The target is a bacterial protein containing a DUF718 domain, and the sequence used here may represent just that domain.

Target sequence: MPKFSNVVRCQVKPDAHEAFMAAFDDGPSYPGLQSQFVIKTGEHTYCSCGIWESEEALVAARPQMIGFLDTIRGLLVELSPELGLTDPVSGTVIYEEGLS

The 64-residue starting minibinder: DYYIKSFKEKYKGKKILIIEERNEYGVRLTLIIIDGDDVRIKTITYPADSDKNYKEIFFYLLDQ

Folding the sequences together gives this model.
């Protein structure tokens, strides 16, 4: 089974950076999630990335991932009317280097 | 294969992820390069019936 990834871009409220990072530090672990990291990409922007053993593992975890998003929703700024609070991208991992 | 070797040399020591979302409507490739706190995210899309392949993102990156 090829590995699968979910990459999410978001923007936090000016006063919410510590709470945002703390929520990921205390966040749930999911069956099949092999690695996860959160990177600050700009003054108020972040990118979270999860590497999963399979797409099926990600799909099985989606209800819990939505529940997690609900807990941090108040920390985020709307990216646009079209995107809402997050800009998710997912797909098959075709190349990785240095992530383990 | 040739571009993967050049890519690995150029980005040696950095964290890299390339993901592909493929369906009947098209292909989307997303590159994430992480160098400490510096993160670059690039996306390229092409039609599903295109003869282009995932190596297009390597071409793009080598030209940067």
């Amino acid at each position: 089974m090829p590995k699968f990834s979910n990459v999410v871009r978001c923007q936090v409220k000016p006063d919410a950076h510590e709470a945002f990072m703390a929520a990921f530090d205390d966040g749930p672990s999911y069956p099949g999630l092999q690695s996860q990291f959160v990177i600050k990409t700009g003054e108020h922007t972040y990118c979270s990335c999860g590497i999963w053993e399979s797409e099926e593992a990600l799909v099985a975890a989606r209800p819990q991932m939505i529940g997690f998003l609900d807990t941090i929703r108040g920390l985020l700024v709307e990216l646009s009317p079209e995107l809402g609070l997050t800009d998710p991208v997912s797909g098959t991992v075709i190349y990785e280097e240095g992530l383990s | 294969d040739y571009y993967i070797k050049s890519f690995k040399e150029k980005y040696k020591g950095k964290k890299i992820l390339i993901i592909e979302e493929r369906n009947e409507y098209g292909v989307r490739l997303t590159l994430i390069i992480i160098d400490g706190d510096d993160v670059r995210i690039k996306t390229i899309t092409y039609p599903a019936d295109s003869d282009k392949n995932y190596k297009e993102i390597f071409f793009y990156l080598l030209d940067q």

The site lies mostly on β-strands. It comprises the target's C-terminal stretch from V89 to L99 and a neighbouring surface that includes S5, V7, R9, F37, I39, T41, C47 and I51. Binder strand 1 pairs with that stretch through backbone hydrogen bonds, from I16 to target E97, I18 to target I94 and Y95, and E20 to target T92. Binder strands 2 and 3 cover the neighbouring surface, while two helices reach target I94 and Y95.

All structures and outcomes here are computed, with the effect of each change inferred from a predicted complex rather than measured. Each trial is compared with the parent sequence, meaning the best design up to that point.

## Trial 1: Strand 1 and the preceding loop

Swapping in K14A, L17P and E20K is predicted to leave a much weaker binder. In the parent, L17 rests against target I51, V93 and L99, E20 pairs with target T92, and K14 only grazes the target. The variant cannot be placed reliably. Proline lacks an amide hydrogen and distorts β-strands, making L17P the likeliest cause, although it is not tested alone.

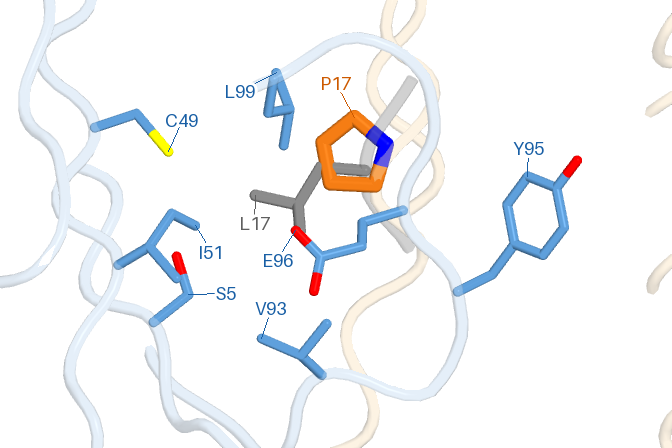
L17P, overlaid on the parent's pose near target I51, V93 and L99, with the old side chain gray, the new one orange and target residues blue. In every panel, a dashed line is a polar contact in that particular model; some don't hold up in repeat predictions, and the text doesn't count them.

## Trial 2: Two isoleucines

For I4L with I19L, the prediction is better binding. Position 4, in helix 1, goes from brushing target Y95 to packing against it. Position 19, in strand 1, keeps target S90, G91 and V93 and trades V89 for S5. Leucine branches farther from the backbone than isoleucine, which may improve the fit at either place. This variant becomes the parent sequence.

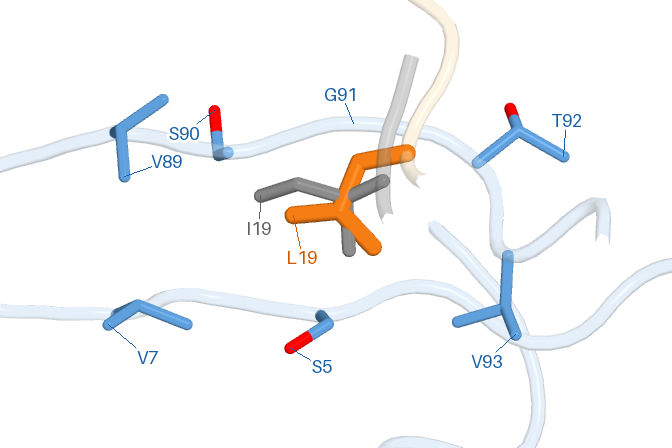
I19L beside target S5, V89, S90, G91 and V93.

## Trial 3: Strands 1 and 2

Together, I18K, L19F and T30I make predicted binding far weaker. The parent's I18 lies against target I94 and Y95, L19 sits beside target G91 and V93, and T30 meets target V89. No dependable complex emerges for the variant. A charge on the hydrophobic patch or an oversized ring at position 19 could each disrupt the strand pairing.

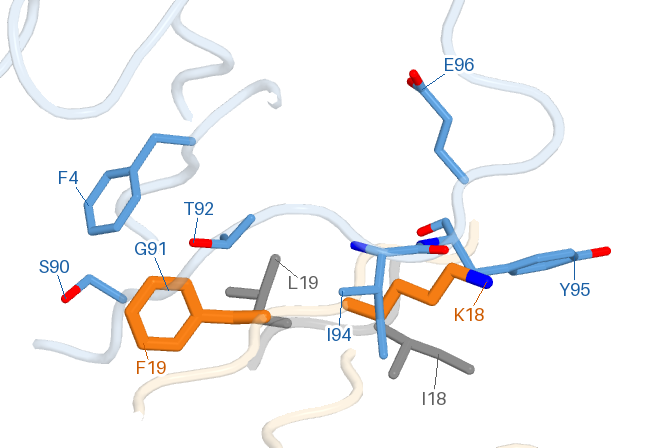
L19F and I18K, overlaid on the parent's pose near target G91, T92, I94 and Y95.

## Trial 4: Helix 1, a loop and strand 3

The variant carrying K8Q, D37N and I41L is predicted to bind more strongly than the parent sequence. Where K8 simply lay against target Y95, Q8 hydrogen-bonds to it. The neutral N37 settles against target I39, which the charged aspartate only skimmed, and L41 preserves the contact with target R9. Elsewhere, K15 gains target G98 and I16 loses its packing with target E97. The new hydrogen bond and closer loop are both plausible contributors, and all three substitutions are carried forward.

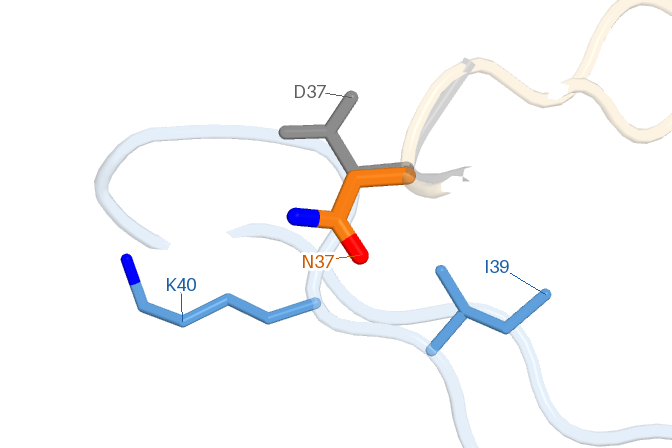
D37N next to target I39 and K40.

## Trial 5: Two tryptophans

Introducing F7W and I18W is expected to give a weaker binder. W7 still meets target Y95, and W18 keeps the backbone bonds and packing with target I94 and Y95. Binder Y54 gains contact with target I94, but Q8 loses its hydrogen bond. Two bulky indoles may crowd the space around the target tyrosine, and the parent is retained.

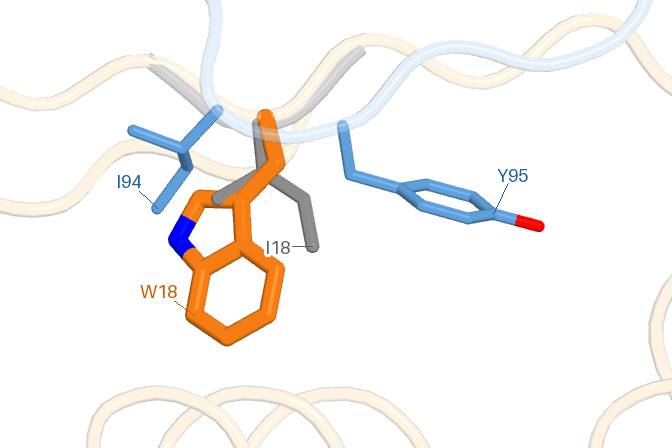
I18W against target I94 and Y95.

## Trial 6: Positions 15 and 17

For K15R with L17I, the computed verdict is worse. R15 keeps target L99 but loses G98. Whereas L17 fits against target I51, V93 and L99, I17 makes only glancing contacts, although binder I32 gains target V7. Isoleucine has the same volume as leucine, so the poorer packing suggests that side-chain shape matters here.

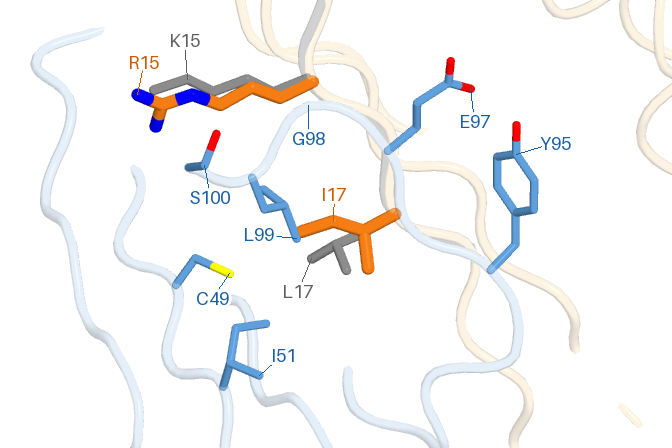
L17I and K15R near target C49, I51, G98 and L99.

## Trial 7: Strand 1, a loop and helix 2

E21D, G36R and F58A together weaken predicted binding greatly. In the parent, E21 touches target S90, G36 lies close to target I39, and F58 rests on target Y95. The binder now shifts, and none of these positions holds a consistent contact. Removing the phenyl ring may take away support for the tyrosine, while replacing glycine may strain the loop.

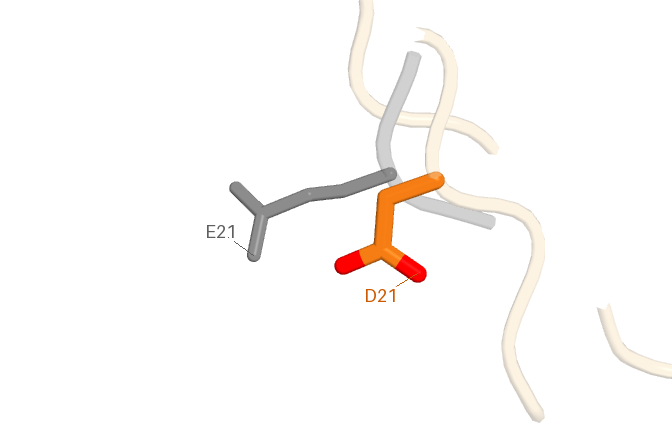
E21D, with the parent binder overlaid on the new pose and no target residue near enough to draw.

## Trial 8: Three neighbours in strand 1

With K15R, I16L and L17I, modelled binding is weaker than that of the parent sequence. L16 reproduces the isoleucine's contact with target Y95 and backbone bond to target E97. R15 exchanges target L99 for F37. I17 keeps only target V93 of leucine's three partners, again pointing to a poorer fit at position 17.

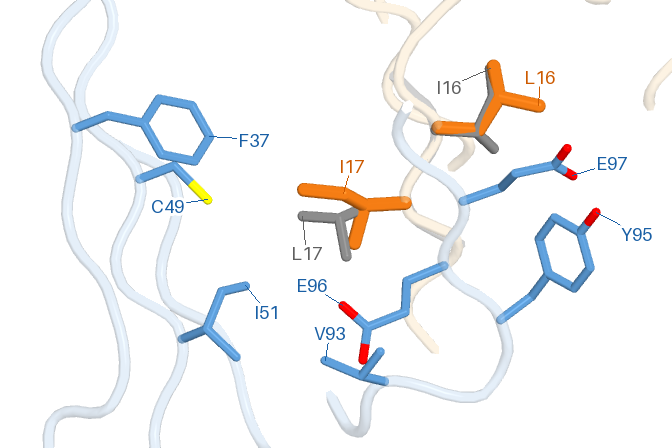
L17I and I16L near target I51, V93, Y95 and E97.

## Trial 9: Positions 17 and 32

Swapping in L17I and I32V is predicted to leave a weaker binder. Position 32, in strand 2, is only marginally in touch with target V7 before and after. I17 holds target V93 and L99 but loses I51. Because the loss now occurs without K15R, the shared L17I is the simplest explanation for this result and those of trials 6 and 8.

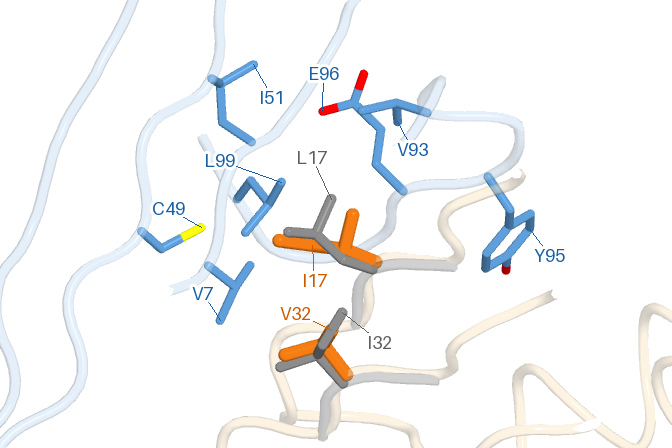
L17I and I32V near target V7, I51, V93 and L99.

## Trial 10: Positions 21 and 37

For E21D with N37K, the prediction is no real difference, so the parent stays. The shorter D21 draws back from target S90, and K37 only skims target I39, against which asparagine packed. These peripheral contacts seem dispensable. The result also suggests that G36R or F58A, rather than E21D, drives the loss in trial 7.

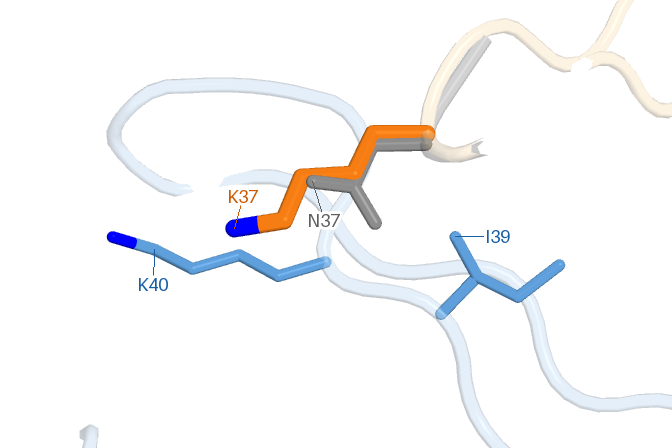
N37K beside target I39 and K40.

## Trial 11: Along strand 1

K15T, I18V and L19H make computed binding much weaker, and the variant has no well-defined position on the target. The parent's K15 reaches target G98 and L99, I18 covers target I94 and Y95, and L19 meets target V93. Threonine and valine shorten two of these side chains, while histidine puts a polar ring in place of the third. Any of them could undermine the interface.

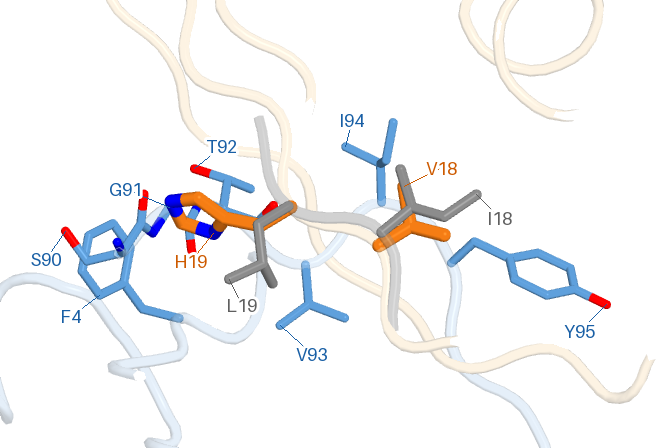
L19H and I18V, overlaid on the parent's pose near target G91, V93, I94 and Y95.

## Trial 12: Positions 19 and 20

The L19T and E20L variant is predicted to bind far more weakly than the parent sequence, again without a trustworthy pose. Threonine is smaller and more polar than the leucine lying against target S5, S90, G91 and V93. Leucine at position 20 could in principle keep the backbone bond to target T92, but it replaces a polar side chain beside target I94. The two effects cannot be separated.

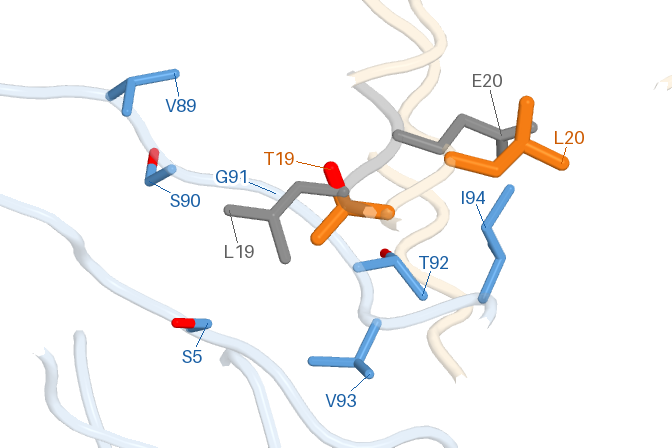
L19T and E20L, overlaid on the parent's pose near target S5, T92, V93 and I94.

## Trial 13: Strands 1 and 2 and helix 2

Introducing K15R, L29I and K55E is expected to give a stronger binder. R15 keeps target G98 and lets go of L99, position 29 remains at the fringe of target I94, and binder position 55 has no lasting target contact in either form. The unchanged Y54, however, now packs against target I94 and hydrogen-bonds to its backbone. Helix 2 may be seated better, but the direct contacts of the new residues do not explain the gain. This variant becomes the parent sequence.

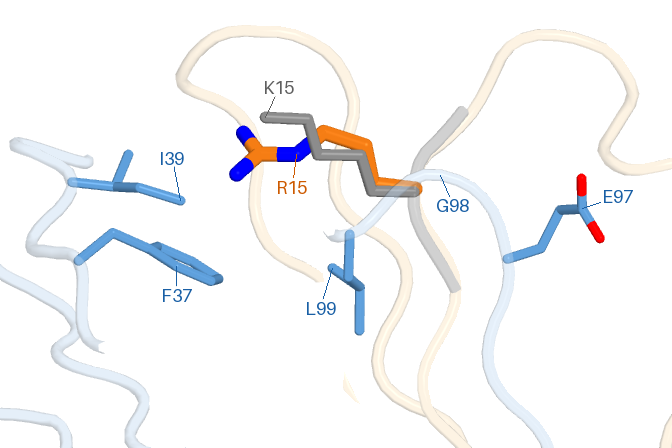
K15R near target E97, G98 and L99.

## Trial 14: Helix 1

For F7L with Q8F, the computed verdict is much worse. L7 loses the contact that phenylalanine made with target Y95, and F8 lies against that tyrosine but cannot replace glutamine's hydrogen bond. Binder Y54 also loses its bond to target I94. New contacts from R15, I29 and F58 evidently fail to compensate, suggesting that the aromatic and polar groups around target Y95 need particular positions.

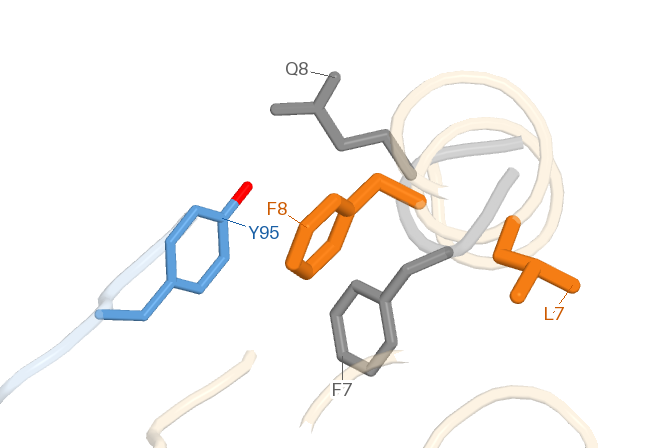
Q8F and F7L around target Y95.

## Trial 15: Positions 16, 17 and 21

I16L, L17I and E21R make predicted binding weaker. L16 preserves the existing contacts, and R21 only brushes the area around target S90. I17 once more loses target I51, while binder Y54 loses its packing with target I94. Leucine's longer reach at position 17 appears useful in this parent too.

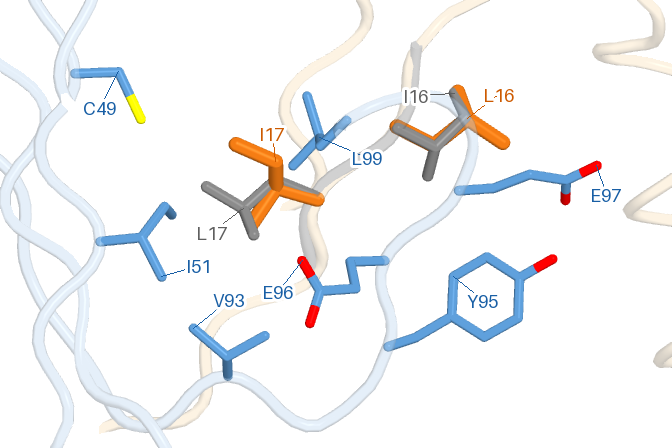
L17I and I16L near target I51, V93, Y95 and L99.

## Trial 16: Two glutamates

With E20Q and E21Q, modelled binding is on par with that of the parent sequence, which is kept. Q20 retains the backbone bond to target T92 and the packing with target I94, while Q21 stays at the margin of target S90. Glutamine resembles glutamate in size and shape, so neither negative charge appears necessary.

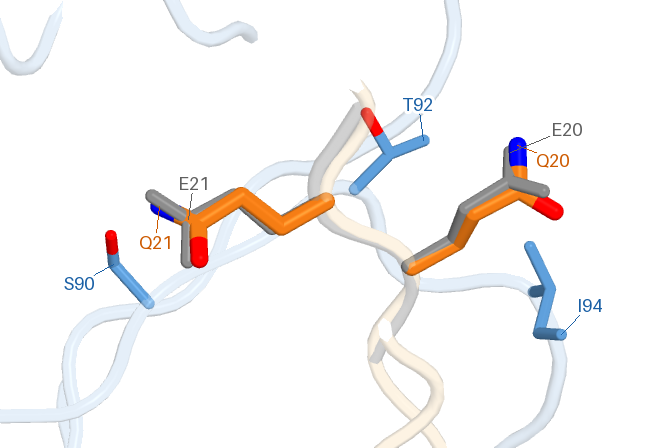
E20Q and E21Q near target S90, T92 and I94.

## Trial 17: Three leucines

Swapping in Q8L, I18L and F58L is predicted to leave a much weaker binder. All three leucines touch target Y95, and L18 keeps its backbone bonds. Yet the hydrogen bond from position 8 disappears, F7 loses target Y95, and Y54 loses its bond to target I94. As in trial 14, general hydrophobic contact seems a poor replacement for the parent's particular arrangement.

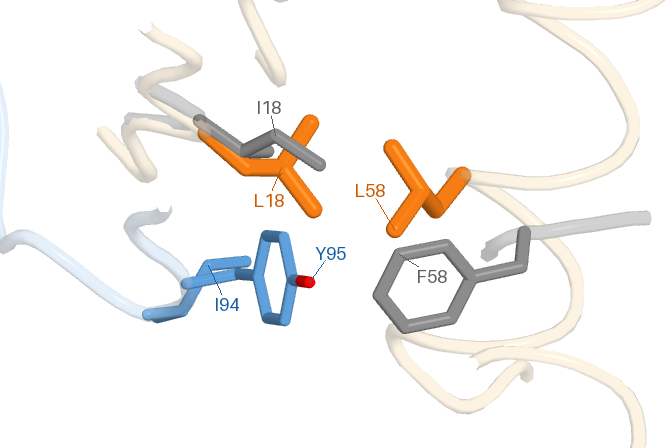
I18L and F58L against target I94 and Y95.

## Trial 18: Both helices and strand 1

For K5E, E21R and Y54L, the prediction is essentially no change, and the parent is retained. Binder position 5 makes no persistent contact either way. R21 forms a salt bridge with target E55, while L54 keeps the packing with target I94 but gives up tyrosine's hydrogen bond. The gain and loss may cancel, or both may matter little.

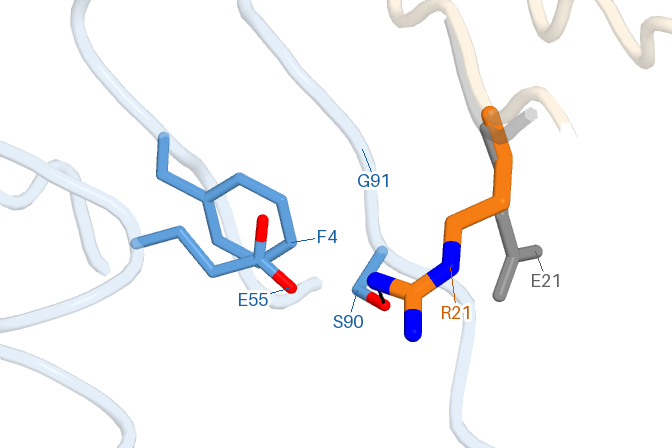
E21R near target F4, E55, S90 and G91.

## What the target wants

The best design comes from trial 13 and carries I4L, K8Q, K15R, I19L, L29I, D37N, I41L and K55E. Its interface is modelled with confidence, and its predicted binding is far better than that of the starting design.

Final sequence: DYYLKSFQEKYKGKRILILEERNEYGVRITLIIIDGNDVRLKTITYPADSDKNYEEIFFYLLDQ

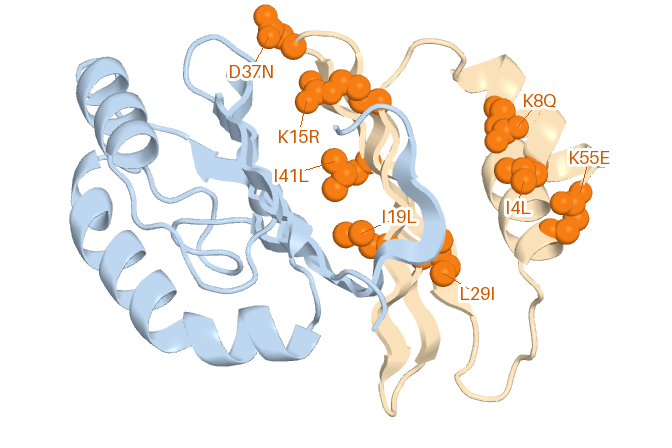
The final complex, with the target pale blue, the binder pale orange and side chains that differ from the start shown as orange spheres.

Because substitutions are tested in groups, preferences at single positions remain inferences. The predictions favor a binder strand that pairs with target T92 to E97 through positions 16, 18 and 20 and presents medium-sized aliphatic side chains. Leucine suits position 17, where it reaches target I51, V93 and L99. Isoleucine suits position 18, over target I94 and Y95, and leucine suits position 19, beside target G91 and V93. Position 20 accepts glutamate or glutamine.

They also favor enclosing target Y95 with binder L4, the aromatic F7 and F58, and a hydrogen-bonding Q8. Binder Y54 and I57 cover target I94, while I34, V39 and L41 extend the interface across target F37, I39 and R9. Peripheral positions 21 and 37 appear more tolerant.

The predictions argue against proline or isoleucine at position 17, aromatic or polar residues at position 19, and replacing I18. They likewise disfavor exchanging the rings and hydrogen bond around target Y95 for other hydrophobic contacts.